# Substitutions in a minibinder against a DUF3247 family protein

The target was a DUF3247 family protein from Rhodanobacteraceae, or possibly one domain of it. Its binding site consisted mainly of strands and loops, offering hydrophobic side chains and exposed backbone for strand pairing.

Target sequence: MGRIAEKVYTDPRDVARLERFVEELAINARVRVHTTSGVVEGVVMVTPTVQVFRDAADNEGINGTVKLEDARQPGWSGLVWLGDIERVEHLDSVTIGATRA

Starting binder, 76 residues: DRFYRALRLLYREVVEQLEFILDQESDSVEILGYSISFSVDDEDGGLVIGTLDYTWKFPGVTYTHRQSFARWYRNR

Modelled complex:
């Protein structure tokens, strides 16, 4: 069975919203993620993807996580659920993808 | 050799995620295909990147996704 999440999504509009955040969270991007519980800032070290999860009531649905690290806090990593994201702020002018600046 | 160590750890991480995804097949989830690739960005402190592409089907929806994993192999 899949992982457990506090929230899961089945409505295509909700899933599309999560997928848009996936597009914003590229590898090695420096971001400030505004969530329902606060702000998380760091560099994307594991990109998110939408995956199947189950909630506490055993309902099956979609969510995902992104893993951030912060060079100023060695050893720290932050895991952010896509479903909790309100918006993503990009903090440098790094070109998206494999293109070097 | 820090590069070799980073690459081995990254490979394991990517394969573990693939195994997790493959274990998700169920009555409502079908995995249609996947691929793994690796690349190296030797600038800016040395970064090895592993990328997992996969396609899965949930009732009424088909998704193709890319997930990337990174590790530094030089001082960051």
């Amino acid at each position: 069975m899949g992982r457990i999440a506090e929230k899961v999504y089945t409505d295509p509009r909700d899933v599309a919203r999560l997928e848009r955040f996936v597009e914003e969270l590229a590898i090695n991007a420096r971001v400030r993620v505004h969530t329902t519980s606060g702000v998380v800032e760091g560099v994307v070290m594991v990109t998110p993807t939408v995956q199947v999860f189950r909630d506490a009531a055993d309902n099956e649905g979609i969510n995902g996580t992104v893993k951030l690290e912060d060079a100023r806090q060695p050893g720290w990593s932050g895991l952010v659920w896509l479903g909790d994201i309100e918006r993503v702020e990009h903090l440098d002018s790094v070109t998206i993808g494999a293109t070097r600046a | 050799d820090r590069f070799y160590r980073a690459l081995r750890l990254l490979y394991r991480e990517v394969v573990e995620q693939l195994e997790f995804i493959l274990d998700q097949e169920s009555d409502s989830v079908e995995i249609l295909g996947y691929s793994i690739s690796f690349s190296v960005d030797d600038e800016d402190g040395g970064l090895v990147i592993g990328t997992l592409d996969y396609t899965w089907k949930f009732p009424g929806v088909t998704y193709t996704h890319r997930q990337s994993f990174a590790r530094w192999y030089r001082n960051r």

All structures and changes in binding described here were computed, and none was measured. Every substitution was made in the binder, and each trial was compared with the running best, initially the starting design.

## Trial 1

Gln67, in strand 3, was changed to Tyr. The glutamine had hydrogen-bonded to the backbone of target Thr47 and rested against Thr49. Placed in the running best, the substitution shifted predicted binding unfavorably and was dropped. The variant could not be positioned reliably, but a bulky ring may have been unable to reproduce the amide's hydrogen bond.

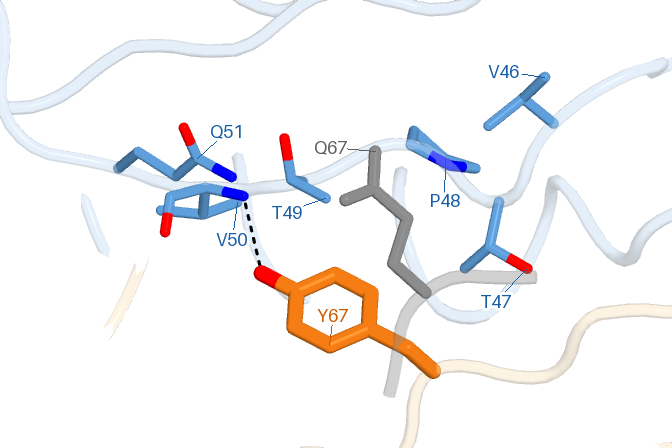
Gln67 to Tyr, with the old side chain in gray, the new one in orange, and target residues including Thr47 and Thr49 in blue. Dashes in these pictures mark polar contacts in a single prediction; a bond that most other predictions lack is treated as absent in the text.

## Trial 2

Phe20 to Trp, in helix 1, was combined with Tyr54 to Thr and Phe58 to Val, in strand 2. Phe20 had contacted target Arg3, Tyr54 had grazed target Thr49 through Gln51, and Phe58 had lain against target Val52 and Glu60. The set neither helped nor hurt predicted binding and was not kept. No dependable model of the complex emerged to explain this tolerance.

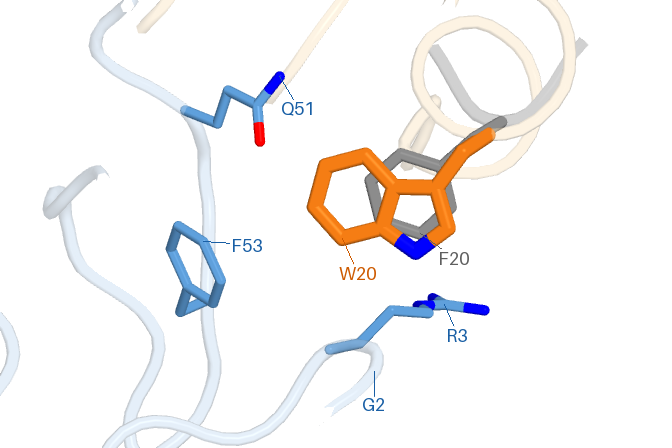
Phe20 to Trp, with target Arg3, Gln51 and Phe53.

## Trial 3

Gln67, the hydrogen-bond partner of target Thr47, was changed to Phe. The expected effect on affinity was detrimental, and glutamine stayed. The new contacts were uncertain, but both aromatic replacements had now fared poorly, suggesting a preference for a slender, polar side chain.

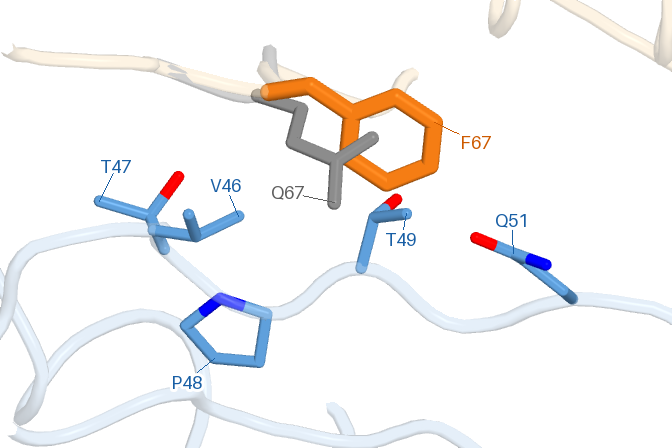
Gln67 to Phe, overlaid on the earlier design's pose, with target Val46, Thr47 and Thr49.

## Trial 4

Val29 to Trp, in strand 1, accompanied Ala70 to Phe and Trp72 to Met, in strand 3. Val29 had touched target Val52, and Trp72 target Met45. Ala70 had contacted target Ile27 and paired with the Met45 backbone. The variant showed a computed loss in affinity and was discarded. Its placement was unresolved, though either enlarged side chain could have crowded the interface.

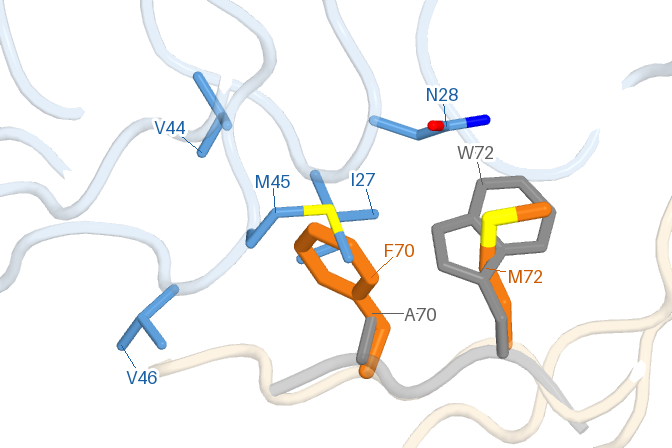
Ala70 to Phe and Trp72 to Met, overlaid on the earlier design's pose, with target Ile27 and Met45.

## Trial 5

The loop substitutions Gln24 to Phe and Glu43 to Asp joined His65 to Arg in strand 3. Gln24 had brushed target Met1, Gly2 and Val52, Glu43 had lacked a stable contact, and His65 had touched target Val50. Binding was predicted to be unchanged, and the running best stood.

Phe24 lay against target Gly2 and Val52, while Arg65 contacted target Val50 and formed a salt bridge with Glu19. These contacts may have been worth little, or the substitutions may have offset one another.

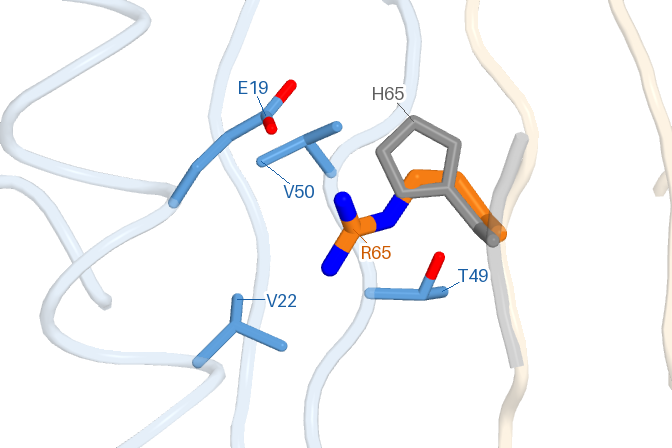
His65 to Arg, with target Glu19 and Val50.

## Trial 6

This trial combined Phe58 to Ser, Phe69 to Pro and Arg76 to Asn. Phe58 had contacted target Val52 and Glu60, Phe69 in strand 3 had met target Val46, and the terminal Arg76 had no lasting partner. Upon substitution, the complex was predicted to form less readily, and the set was rejected. No reliable structure resulted. Plausible causes were the loss of both rings and the proline, which lacks a backbone NH and tends to distort strands.

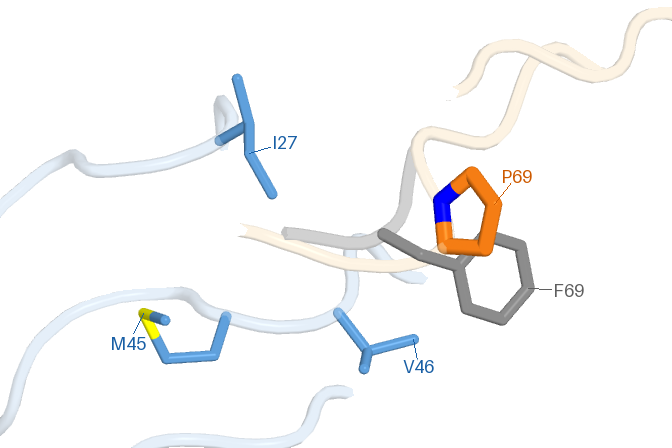
Phe69 to Pro, overlaid on the earlier design's pose, with target Ile27, Met45 and Val46.

## Trial 7

Glu43, a loop residue without a persistent target contact, was changed to Tyr. In the running best, this left predicted binding where it was, and it was not adopted. The variant's contacts were uncertain, but the result suited a position outside the interface.

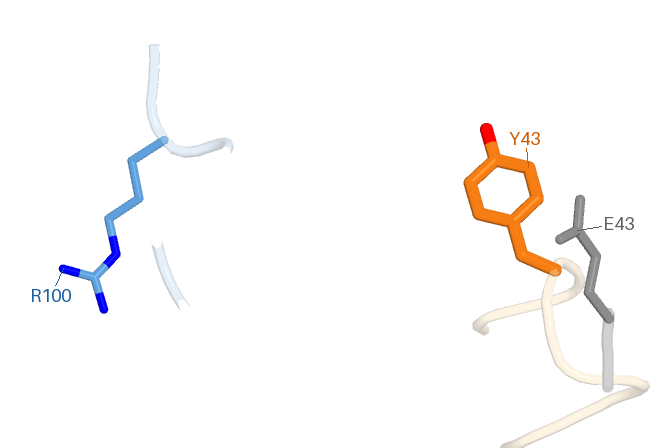
Glu43 to Tyr, with target Arg100.

## Trial 8

Phe20, which had leaned on target Arg3, was changed to Asn. The substitution neither helped nor hurt modelled binding and was set aside. Although the complex was poorly defined, the ring appeared dispensable in the starting design.

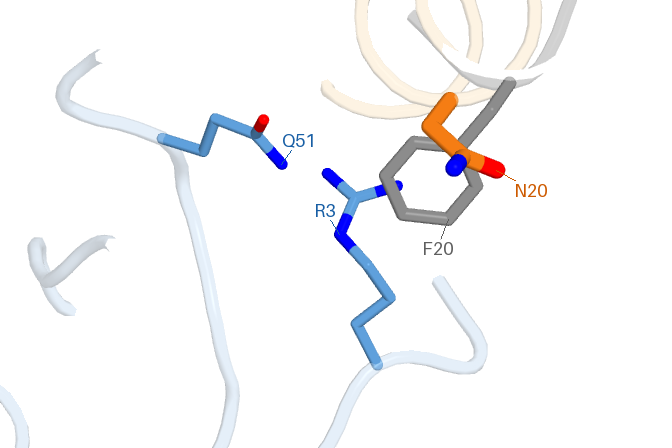
Phe20 to Asn, with target Arg3 and Gln51.

## Trial 9

Phe20 to Leu was tested with Ser28 to Ala and Ala70 to Glu. Phe20 had touched target Arg3, the loop residue Ser28 had hydrogen-bonded to target Glu60, and Ala70 had adjoined target Ile27 and Met45. The predicted effect on affinity was detrimental, so none was retained. Without a trustworthy structure, the missing hydroxyl and a new charge beside hydrophobic residues both remained possible causes.

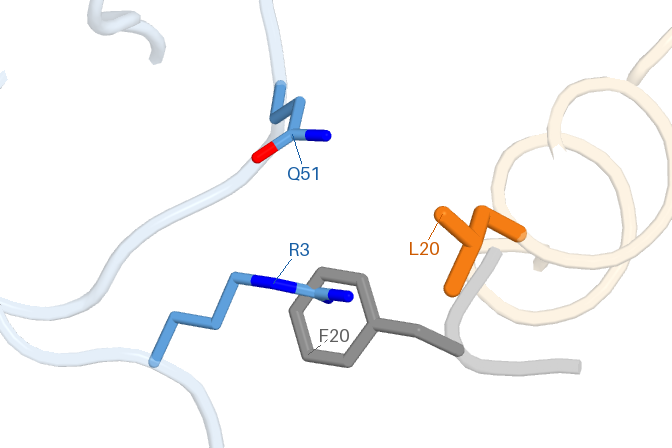
Phe20 to Leu, with target Arg3 and Gln51.

## Trial 10

Asp42, in a loop and with no regular target partner, was changed to Asn. The variant showed no change in computed affinity and was not kept. Asn42 also stayed clear of the target, so the charge there probably mattered little.

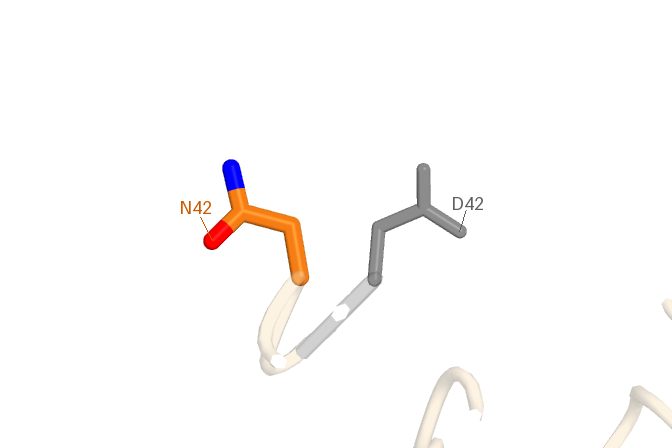
Asp42 to Asn, with no target residue near enough to be shown.

## Trial 11

Gln24 to Phe was tested alone, replacing the loop residue that had skimmed target Met1, Gly2 and Val52. It was predicted to strengthen binding, and the variant became the running best.

Phe24 settled against target Arg3, Val52, Phe53 and Arg54. The backbone of binder Glu25 gained a hydrogen bond to target Arg54, and binder Tyr54 and His65 closed onto target Thr49. The ring probably covered nonpolar surface that glutamine had used poorly. Its companions in trial 5 had apparently masked this benefit.

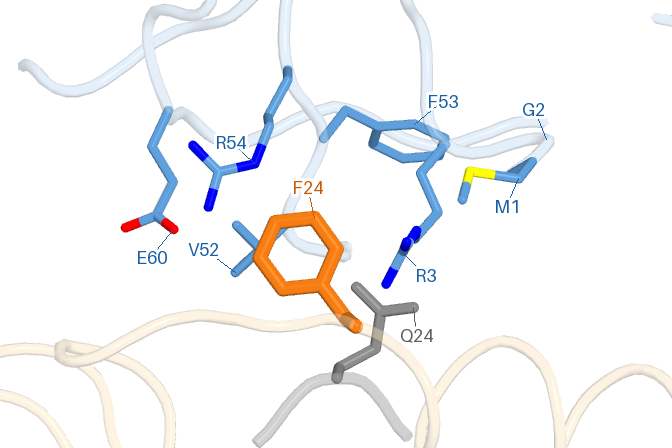
Gln24 to Phe, with target Arg3, Val52, Phe53 and Arg54.

## Trial 12

Tyr54 to Ile, Trp56 to Gly and Gln67 to Ala were combined. Tyr54 had hydrogen-bonded to target Thr49 and the Val50 backbone. Trp56, in strand 2, had covered target Val50, Val52 and Ile62, and Gln67 had engaged target Val46, Thr47 and Thr49. With these changes, the complex was expected to form far less readily, and they were discarded. The geometry was unresolved, but removing hydrogen bonds together with a large hydrophobic contact probably stripped the center of the interface.

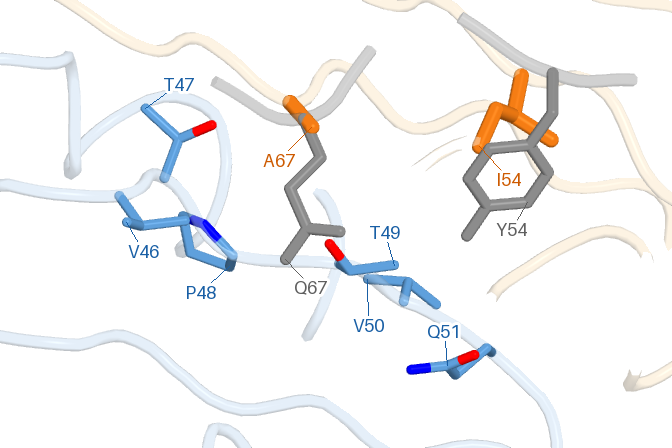
Gln67 to Ala and Tyr54 to Ile, with target Thr47, Thr49 and Val50.

## Trial 13

Trp56 to Phe, Pro59 to Arg and Ser68 to Lys were combined. Trp56 had covered target Val50, Val52 and Ile62, while the loop residue Pro59 had no stable contact. Ser68, in strand 3, had touched target Ile27 and made backbone hydrogen bonds with Thr47. Placed in the running best, the set produced a large favorable shift in predicted binding and was carried forward.

Phe56 and Lys68 preserved those contacts, and Arg59 only grazed target Thr10 and Glu60. Binder Phe58 gained contact with target Gly61, binder Tyr63 moved from target Glu19 to Ile62, and binder His65 exchanged its contacts with target Thr49 for a hydrogen bond to Glu19. A smaller ring at position 56 may have let its neighbors fit more closely, but no substitution was isolated.

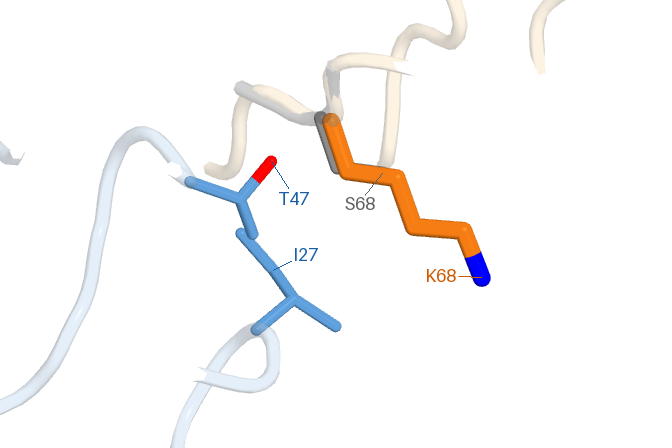
Ser68 to Lys, with target Ile27 and Thr47.

## Trial 14

Ser28 to Asn was evaluated with Asp44 to Asn and Val48 to Leu. Ser28 had hydrogen-bonded to target Glu60, whereas Asp44, in a loop, and Val48, in strand 2, had no consistent target partners. The combination helped predicted binding and became the running best. Asn28 kept the hydrogen bond and the other two remained off the interface, so the contacts did not explain the gain.

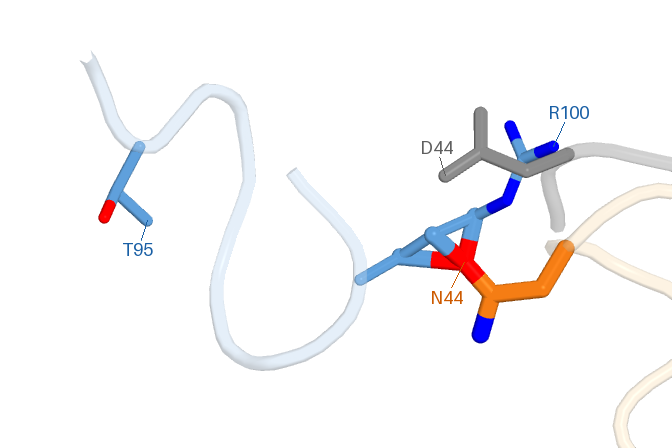
Asp44 to Asn, with target Thr95 and Arg100.

## Trial 15

Phe56 to Leu accompanied Tyr63 to Met and Phe69 to Lys. Phe56 had contacted target Val50, Val52 and Ile62, Tyr63 in strand 3 had met target Val50 and Ile62, and Phe69 had touched target Val46. The variant showed a large loss in computed affinity and was rejected.

Met63 still reached target Ile62, and Lys69 target Val46, but Leu56 made no sustained contact. Binder Glu13 lost a salt bridge to target Lys67, and binder Gln17 a hydrogen bond to target Gln51. Binder Phe20 traded contact with target Gly2 for a backbone hydrogen bond to Arg3. Leucine may have been too small for a patch that both Trp and Phe had covered, although the other substitutions could have contributed.

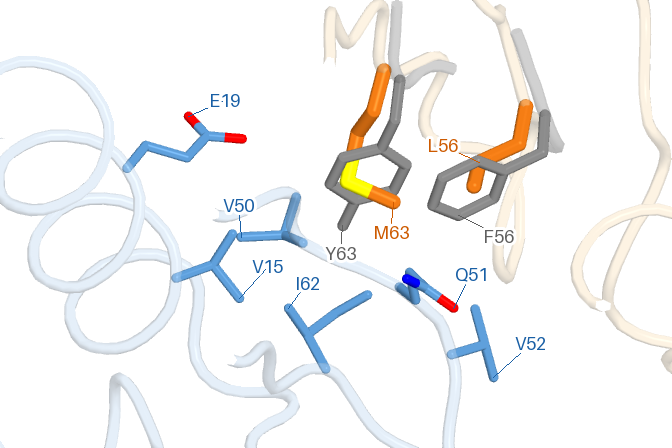
Tyr63 to Met and Phe56 to Leu, with target Val50, Val52 and Ile62.

## Trial 16

Phe58 to Asn was tested with Lys68 to His and Phe69 to Leu. Phe58 had spanned target Val52 and Glu60 through Ile62, Lys68 had engaged target Ile27 and Thr47, and Phe69 had touched target Val46. The prediction was weaker binding, and the running best stood.

Asn58 retained only target Val52, while His68 and Leu69 kept their predecessors' partners. Among other rearrangements, binder His65 lost its hydrogen bond to target Glu19, and binder Tyr54 gained one to target Gln51. Reduced coverage at position 58 was a possible cause, but valine had been tolerated there in trial 2, so any need for the ring probably depended on its surroundings.

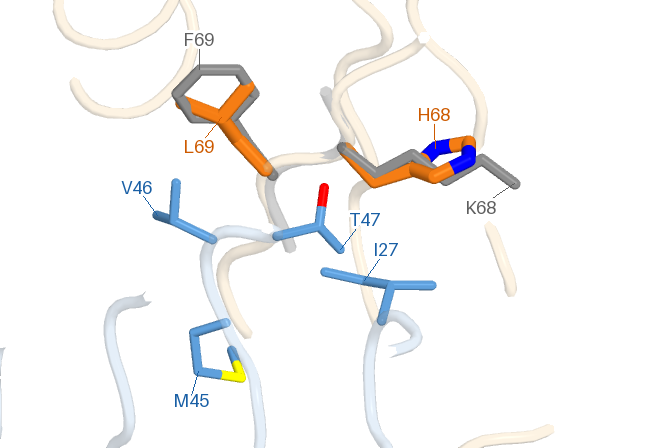
Lys68 to His and Phe69 to Leu, with target Ile27, Val46 and Thr47.

## Trial 17

Asn44, which had no lasting target contact, was returned to Asp. Upon this reversal, the complex was predicted to form as readily as before, and Asn44 stayed. Aspartate likewise found no partner, suggesting that the gain in trial 14 came from Asn28, Leu48 or both.

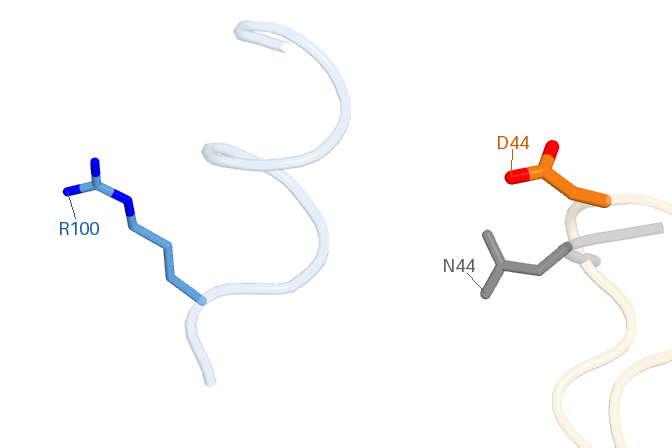
Asn44 to Asp, with target Arg100.

## Trial 18

His65, which had hydrogen-bonded to target Glu19 and lain against both it and Val50, was changed to Gly. In the running best, the substitution shifted predicted binding favorably and was kept. Gly65 merely brushed target Thr49, so new contacts did not account for the gain. Removing the side chain may have relieved crowding, which would also fit the absence of a gain when the bulky Arg65 accompanied Phe24 in trial 5.

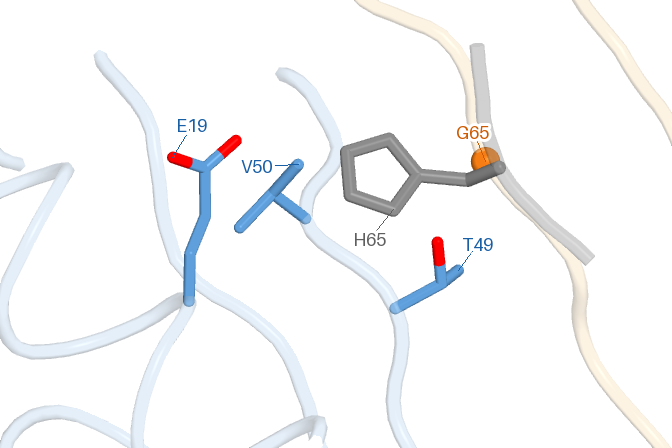
His65 to Gly, with target Glu19, Thr49 and Val50.

## The final design and the target's preferences

The best design overall came from trial 18. It carried Gln24 to Phe, Ser28 to Asn, Asp44 to Asn, Val48 to Leu, Trp56 to Phe, Pro59 to Arg, His65 to Gly and Ser68 to Lys. Its predicted binding was far better than that of the starting design, and its interface was modelled with confidence.

Final sequence: DRFYRALRLLYREVVEQLEFILDFESDNVEILGYSISFSVDDENGGLLIGTLDYTFKFRGVTYTGRQKFARWYRNR

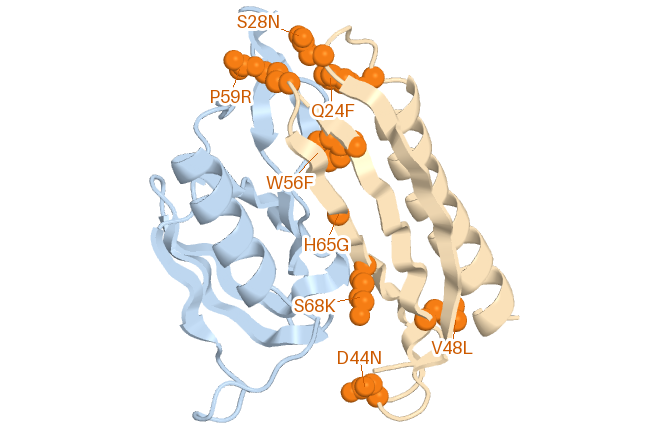
The final complex, with the target in pale blue, the binder in pale orange, and side chains that differ from the start as orange spheres.

The predictions favored aromatic coverage of the target surface around Val50, Val52, Phe53 and Ile62, supplied by binder Phe24, Phe56, Phe58 and Tyr63. Of these, only Phe24 was tested in isolation. They also favored an intact strand 3, with the backbones of binder residues 68 and 70 paired to target Thr47 and Met45. The preferred strand had glycine at 65, a hydrogen-bonding glutamine at 67, phenylalanine at 69 and a small alanine at 70. Polar links completed the modelled interface, joining binder Glu13 to target Lys67, Gln17 to target Gln51, Ser26 and Asn28 to target Glu60, and Tyr54 to the backbone of target Val50.

The predictions argued most directly against aromatic residues at binder position 67. With less certainty, because these came in combinations, they also disfavored nonaromatic residues at 56, small polar residues at 58, replacement of Phe69, and bulk or negative charge at 70. Single substitutions in the binder loop at positions 42 to 44 offered no predicted benefit.